# Design review of a minibinder against endoribonuclease Nob1

Target, Nob1 from Candidatus Lokiarchaeota: MTAQKNKDRRSFPEENQILVLDTNIFLLGIDFNVIKGELYTVPGILDEIRVERYREKNRNILIRIEFALNSNKLALRRPEKEYIEIVKVKAKKTGDLKALSQTDLELIALTLELDITTNKDAILYTNDYSMENVCSELNIEFSPLGKKGIQKKIHYEVYCPYCQEVHDPEDLGQKCEKCGSKLKRRPKR

Starting binder: QTEEEEDEELNRLLDKALEVVAELNELAEETGNPEEAAFYRIQAQSIFDNMMEIQEFLDERARARQ

In silico complex, binder last:
Amino acid sequence: MTAQKNKDRRSFPEENQILVLDTNIFLLGIDFNVIKGELYTVPGILDEIRVERYREKNRNILIRIEFALNSNKLALRRPEKEYIEIVKVKAKKTGDLKALSQTDLELIALTLELDITTNKDAILYTNDYSMENVCSELNIEFSPLGKKGIQKKIHYEVYCPYCQEVHDPEDLGQKCEKCGSKLKRRPKR
Amino acid sequence: QTEEEEDEELNRLLDKALEVVAELNELAEETGNPEEAAFYRIQAQSIFDNMMEIQEFLDERARARQ
Repeated sequence: MTAQKNKDRRSFPEENQILVLDTNIFLLGIDFNVIKGELYTVPGILDEIRVERYREKNRNILIRIEFALNSNKLALRRPEKEYIEIVKVKAKKTGDLKALSQTDLELIALTLELDITTNKDAILYTNDYSMENVCSELNIEFSPLGKKGIQKKIHYEVYCPYCQEVHDPEDLGQKCEKCGSKLKRRPKR
Repeated sequence: QTEEEEDEELNRLLDKALEVVAELNELAEETGNPEEAAFYRIQAQSIFDNMMEIQEFLDERARARQ
């Protein structure tokens, strides 16, 4: 067993991963059957997809969702209130709160809860920029499906955006000694 | 919400779906891992099939307006 190949395979959907799916992932028409791991969403997603004005267009997607629920491939779960409040506070501070529906807040909160309370990596599947922004600020993994695919938890590094030097993670938010720019976080490649 | 507004939302979804399909196909070409490539291609095909259904729905609605 080669360590490098095993790490590359672990960047795929794996049985030990938890994936939380937002509305747009369902509307795009992703194939759930080839996704490994535990799939979750929140009950409000069904209300959003069942909205009468789109029902005819969404018929095949709704059939797929109902089948996945009945076979236990997809589960509905509400986050605990404490995680919703954490997400609301962060989204308010970053200015994203107005862009996020209650369902969006619950999806982020469920992802946070599962990432913290289990020994599994929880990843929010979304293409919504405001959701991605809040996840980034909360250190929650997200996948904008496509560019990163269904990737494992994103490892972050602390760097200076001006000179590009990598700093200790504990220095986040401090100023770069050379450049004076505020140190920021970015995904480690 | 009017039919025209719904059609604009669906066209935005089609535009996003096209971007995602193109990105998935690019990832499939870039990866050296056959399992990753197959996964990306399966998702790209599934999304593309859904785009075709949405486009047909929009075309039928446009014809009904004539």

The site centres on target residues Leu27 to Val34, flanked by Phe12 and Pro13, by Arg53, Tyr54 and Lys57, and by the loop from Leu145 to Lys147. The 66-residue binder meets it with two helices. All structures and binding effects here are computed, not measured. Below, residues belong to the binder unless marked as the target's.

Round 1. Mutant: glutamate 35 to phenylalanine with asparagine 50 to tryptophan; predicted classification: strongly affinity-reducing. In helix 2 of the starting design, Glu35 rests on target Phe12, and Asn50 hydrogen-bonds to the backbone of target Leu27 and Leu28. The variant cannot be placed reliably. Tryptophan may be too bulky so near the backbone, but neither mutation is isolated.

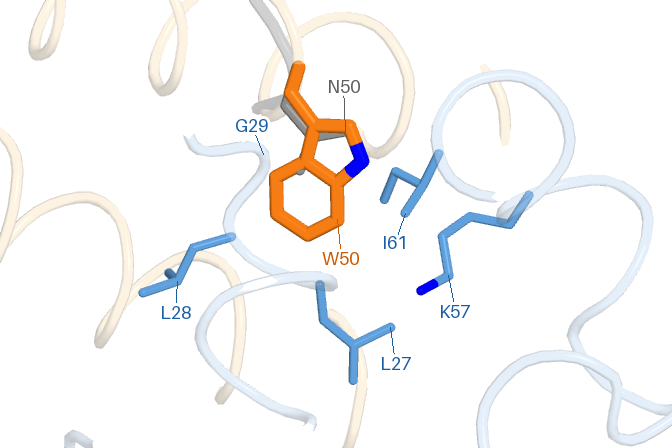
Asparagine 50 (gray) to tryptophan (orange), overlaid on the earlier pose, with target Leu27, Leu28 and Gly29 in blue. These views use one predicted model apiece and draw its polar contacts as dashes; the text follows the consensus of the predictions, so the two can differ.

Round 2. Following leucine 10 to phenylalanine and asparagine 50 to aspartate, predicted affinity decreases sharply from the running best. Beforehand, Leu10 in helix 1 lies against target Lys57; afterwards, no dependable pose emerges. Aspartate matches asparagine in size but cannot donate hydrogen bonds to backbone carbonyls, a plausible cause, though Phe10 may contribute.

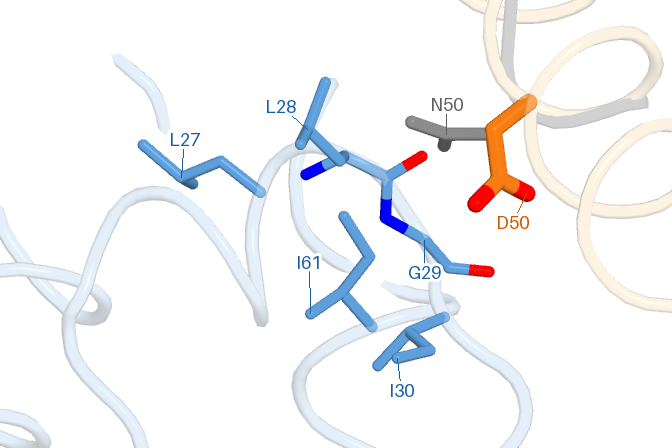
Asparagine 50 to aspartate, overlaid on the earlier pose, with target Leu27 through Ile30.

Round 3. Valine 21 to isoleucine is modelled as an affinity-neutral change. Val21 in helix 1 has no consistent partner, and Ile21 only grazes target Pro187. The binder shifts, losing contacts from Leu24 to target Gly146 and from Glu35 to target Phe12. Valine stays.

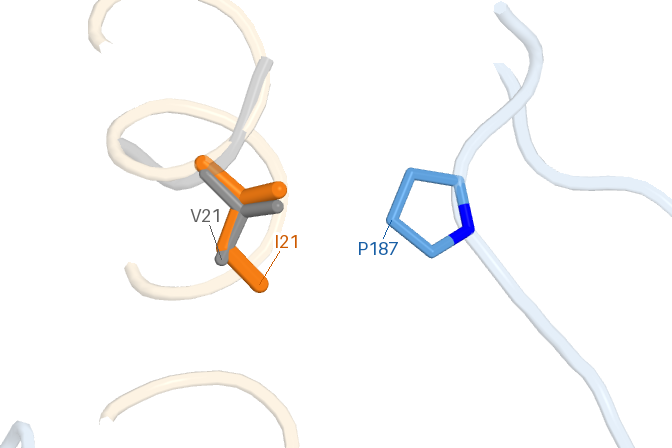
Valine 21 to isoleucine in the new pose, with target Pro187.

Round 4. For alanine 17 to serine, the computed result is a gain in binding over the running best. Both residues merely brush target Leu28 from helix 1, so the local contacts do not explain it, although Glu30 gains a salt bridge with target Lys147. Ser17 is carried forward.

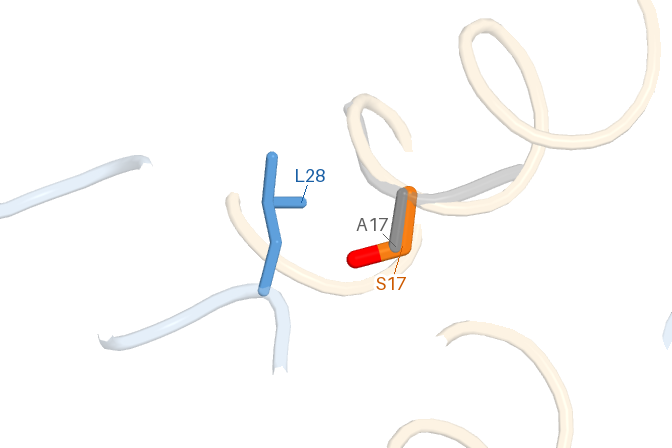
Alanine 17 to serine in the new pose, with target Leu28.

Round 5. For tyrosine 40 to methionine, the model expects binding to fall. Tyr40 in helix 2 leans on target Ser11, whereas Met40 finds no lasting contact, suggesting that a broad ring suits this loop better than a flexible chain. Glu30 also switches its salt bridge from target Lys147 to target Lys148, and Lys16 approaches the like charge of target Lys147. Tyrosine stays.

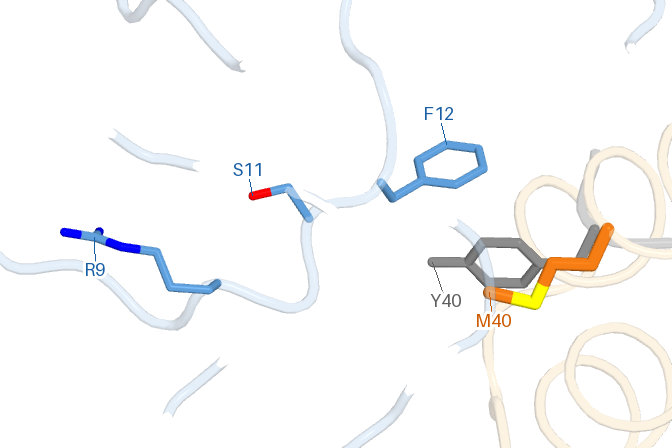
Tyrosine 40 to methionine, with target Arg9, Ser11 and Phe12.

Round 6. Mutant: lysine 16 to glutamine; predicted classification: affinity-enhancing. Lys16 in helix 1 touches target Asn127, while Gln16 hydrogen-bonds to target Asn24 and sits against target Leu28. The neutral amide appears to fit well enough to outweigh Glu9 losing its bonds to target Arg53 and Tyr54. Gln16 joins the running best.

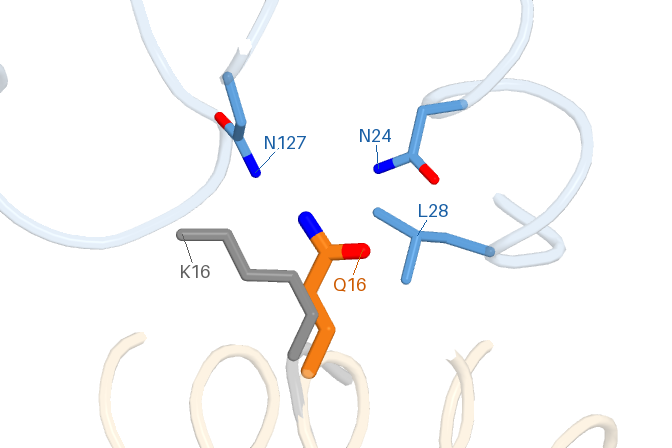
Lysine 16 to glutamine, with target Asn24, Leu28 and Asn127.

Round 7. Following arginine 63 to alanine, predicted affinity is maintained relative to the running best. Neither residue engages the target from the end of helix 2, which probably makes the long, charged side chain dispensable. The mutation is not kept.

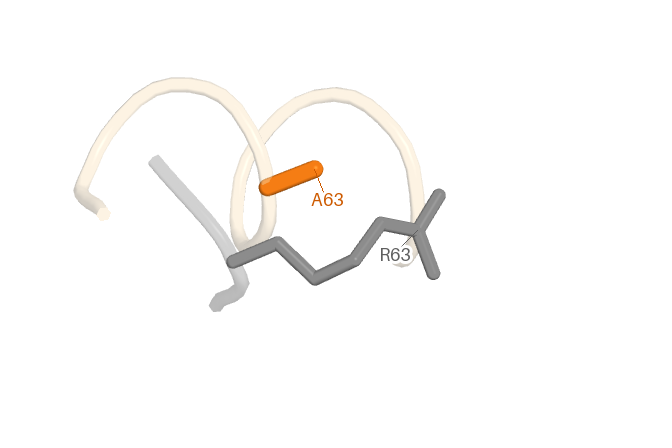
Arginine 63 to alanine, with no target residue near enough to draw.

Round 8. In the modelled complex, isoleucine 47 to threonine is a strongly affinity-reducing change. Thr47 preserves this helix 2 position's contact with target Leu28 and adds a hydrogen bond to its backbone, but Asn50 loses its own bond there. That exchange and the smaller hydrophobic surface may explain the loss, which comes despite new contacts from Glu6 and Glu9 to target Tyr54. Isoleucine stays.

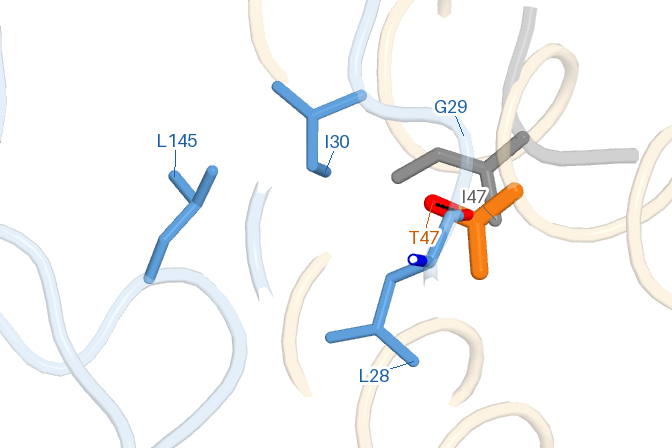
Isoleucine 47 to threonine, with target Leu28, Gly29, Ile30 and Leu145.

Round 9. For serine 17 to alanine, the computed binding result is parity with the running best. Either residue just skims target Leu28, and Glu9 regains its hydrogen bond to target Tyr54. Ser17 is retained, but its advantage in round 4 is not evident with Gln16 present.

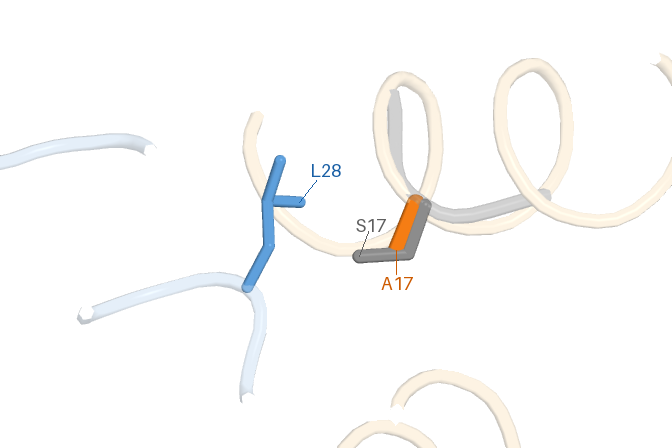
Serine 17 to alanine, with target Leu28.

Round 10. For glutamine 43 to phenylalanine, the model expects binding to fall steeply. Gln43 in helix 2 lies against target Asp31 and hydrogen-bonds to its backbone. A phenyl ring cannot make that bond and may crowd the site, which could be why the variant has no convincing placement. Glutamine stays.

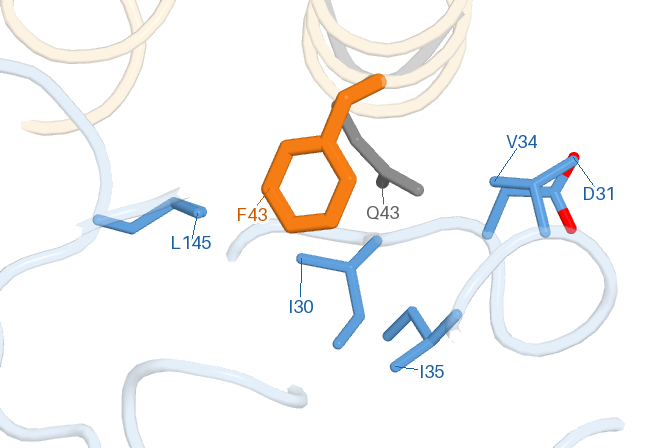
Glutamine 43 to phenylalanine, overlaid on the earlier pose, with target Ile30, Asp31 and Val34.

Round 11. Mutant: leucine 24 to tyrosine; predicted classification: affinity-neutral. Both side chains reach target Gly146 from helix 1, so the larger ring finds no new partner. The pose moves, and Gln16 no longer lies against target Leu28. Leucine stays.

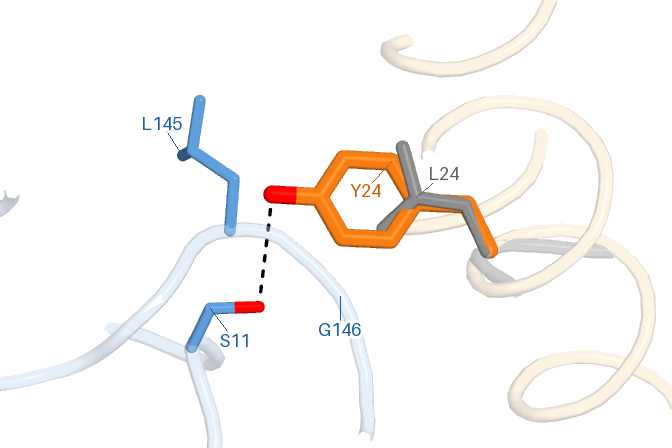
Leucine 24 to tyrosine in the new pose, with target Ser11, Leu145 and Gly146.

Round 12. Following glutamine 43 to asparagine, predicted affinity decreases from the running best. The shorter amide keeps the hydrogen bond to the backbone of target Asp31 but loses the packing against that residue. Glu6 and Glu9 gain contacts around target Arg53 and Tyr54 without making up the difference. Glutamine's extra reach seems to matter, and it is retained.

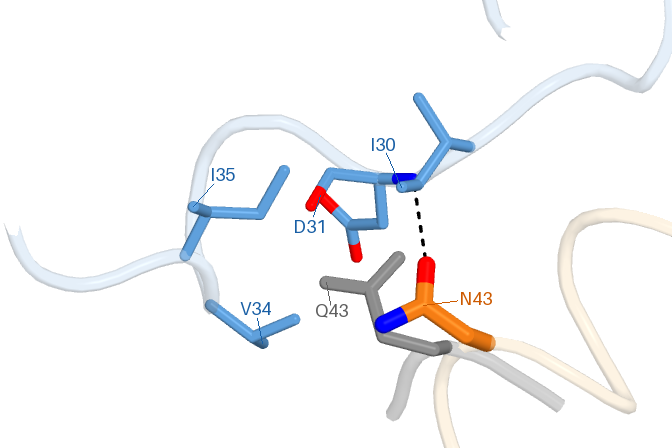
Glutamine 43 to asparagine, with target Ile30, Asp31 and Val34.

Round 13. Leucine 18 to glutamine with isoleucine 54 to threonine is modelled as an affinity-enhancing change. Position 18 in helix 1 has no regular target contact before or after, and Thr54 in helix 2 meets target Lys57 as isoleucine does. Glu6 and Glu9 gain hydrogen bonds to target Tyr54, while Ile42 leaves target Val34. Polar residues may suit these positions better, but neither mutation can be credited alone. Both are carried forward.

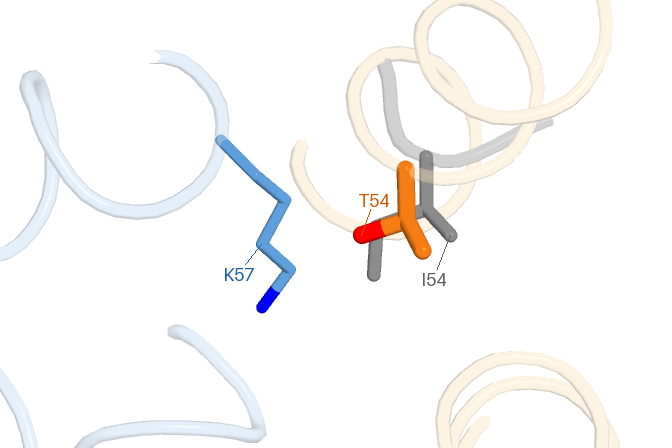
Isoleucine 54 to threonine, with target Lys57.

Round 14. For serine 46 to isoleucine with asparagine 50 to valine, the computed result is a large loss of binding relative to the running best. Ser46 hydrogen-bonds to the backbone of target Gly29, beside the bonds from Asn50. Neither hydrocarbon replacement can make such bonds, a likely reason that no reliable pose is found, though their effects cannot be separated. Neither is kept.

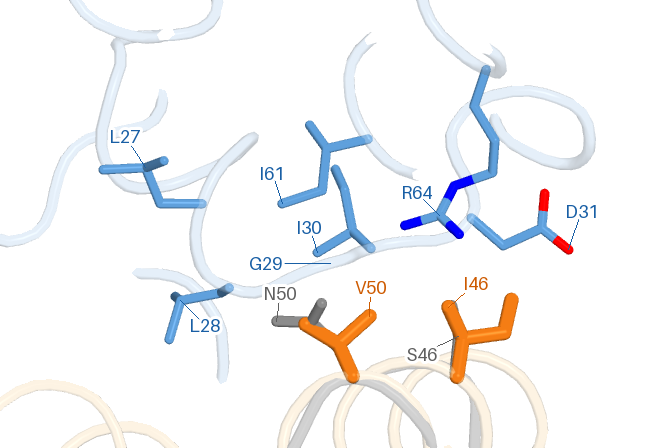
Serine 46 to isoleucine and asparagine 50 to valine, overlaid on the earlier pose, with target Leu27 through Asp31.

Round 15. For glutamine 43 to tryptophan, the model expects binding to fall markedly. Trp43 contacts target Tyr125 and Leu145 instead of target Asp31. Elsewhere, Glu6 loses a hydrogen bond to target Tyr54, binder Leu27 leaves target Gly146, and Glu35 leaves target Phe12. Aromatic bulk again seems a poor substitute for the amide, and glutamine stays.

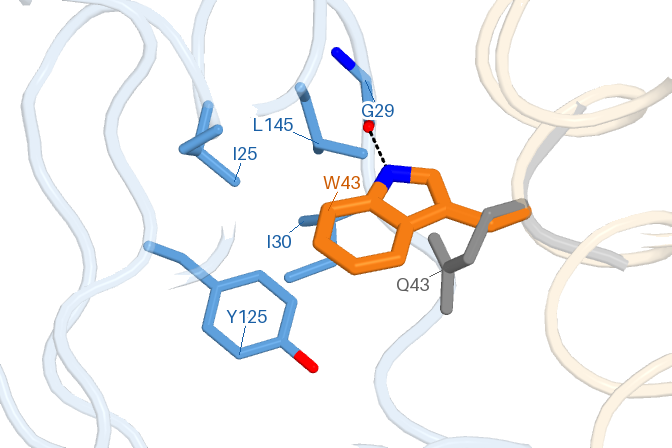
Glutamine 43 to tryptophan in the new pose, with target Ile30, Tyr125 and Leu145.

Round 16. Mutant: alanine 38 to serine; predicted classification: affinity-neutral. Neither small residue has a stable target partner from helix 2. Ile42 regains target Val34 while Ile47 loses target Ile30, perhaps an even trade. Alanine stays.

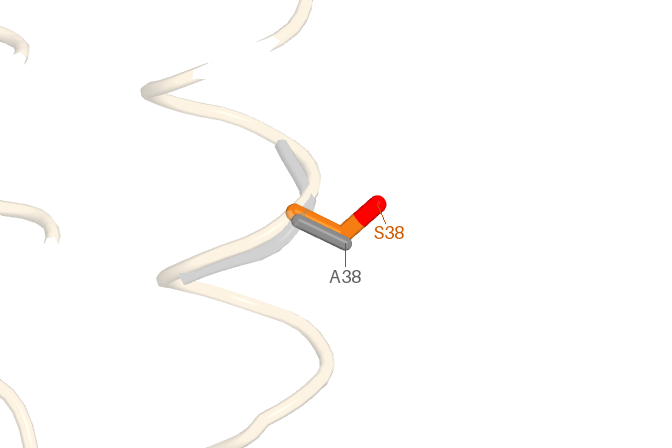
Alanine 38 to serine, with no target residue near enough to draw.

Round 17. Following leucine 13 to tyrosine, predicted affinity decreases greatly from the running best. Leu13 in helix 1 nestles against target Leu27 and Leu28. Tyr13 keeps the former and hydrogen-bonds to its backbone, but loses the latter. Gln16 also loses target Asn24 and Leu28, and Tyr40 loses target Ser11. The ring probably displaces nearby Gln16, at a cost that new packing by Val20 and Ile42 does not repay. Leucine stays.

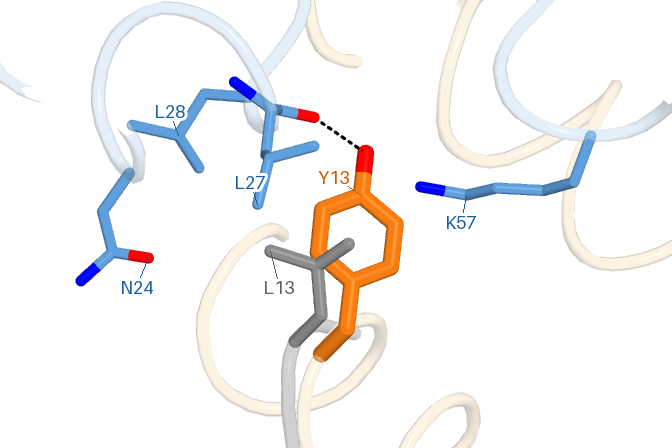
Leucine 13 to tyrosine, with target Asn24, Leu27, Leu28 and Lys57.

Round 18. In the modelled complex, glutamate 23 to glycine is an affinity-neutral change. Glu23 in helix 1 lies along target Gly146 and Lys147, whereas glycine scarcely reaches the former, suggesting that this packing contributes little. The mutation is not kept.

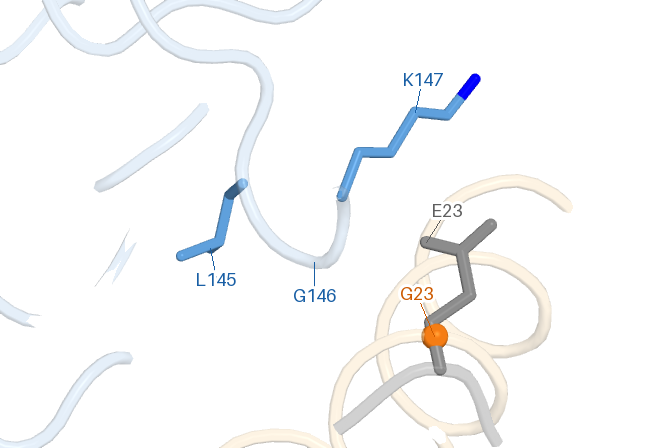
Glutamate 23 to glycine, with target Leu145, Gly146 and Lys147.

The best design overall comes from round 13 and carries Gln16, Ser17, Gln18 and Thr54. Its interface is modelled with confidence, and it is predicted to bind far better than the start.

Final binder: QTEEEEDEELNRLLDQSQEVVAELNELAEETGNPEEAAFYRIQAQSIFDNMMETQEFLDERARARQ

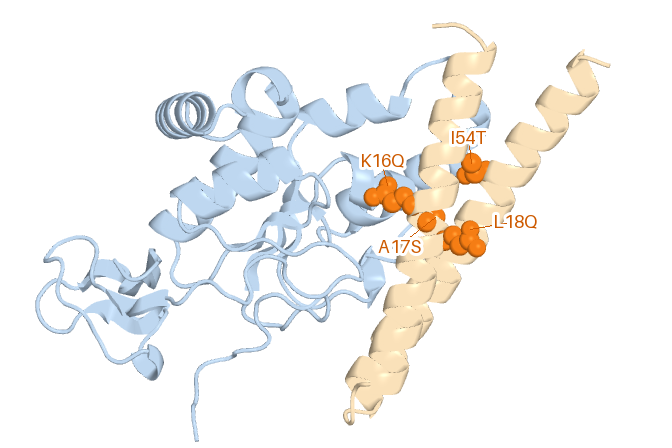
The final complex, with the target pale blue, the binder pale orange and side chains that differ from the start as orange spheres.

The predictions favor a binder that hydrogen-bonds to the target backbone from Leu27 to Asp31 through polar side chains on helix 2: Gln43, Ser46 and Asn50. The evidence is clearest at position 43, where glutamine outperforms a shorter amide and two aromatics; positions 46 and 50 change only in paired mutations. Around these bonds, the predictions favor aliphatic Leu13 and Ile47 against target Leu28, a neutral amide at position 16 for target Asn24, and tyrosine at position 40 beside target Ser11 and Phe12. Polar residues at 18 and 54 are favored as a pair, while the mutations tried at 21, 23, 24, 38 and 63 make little computed difference. The changes to avoid are added bulk at 13 or 43, a smaller polar residue at 47, loss of the ring at 40, and removal of the donors facing the target backbone.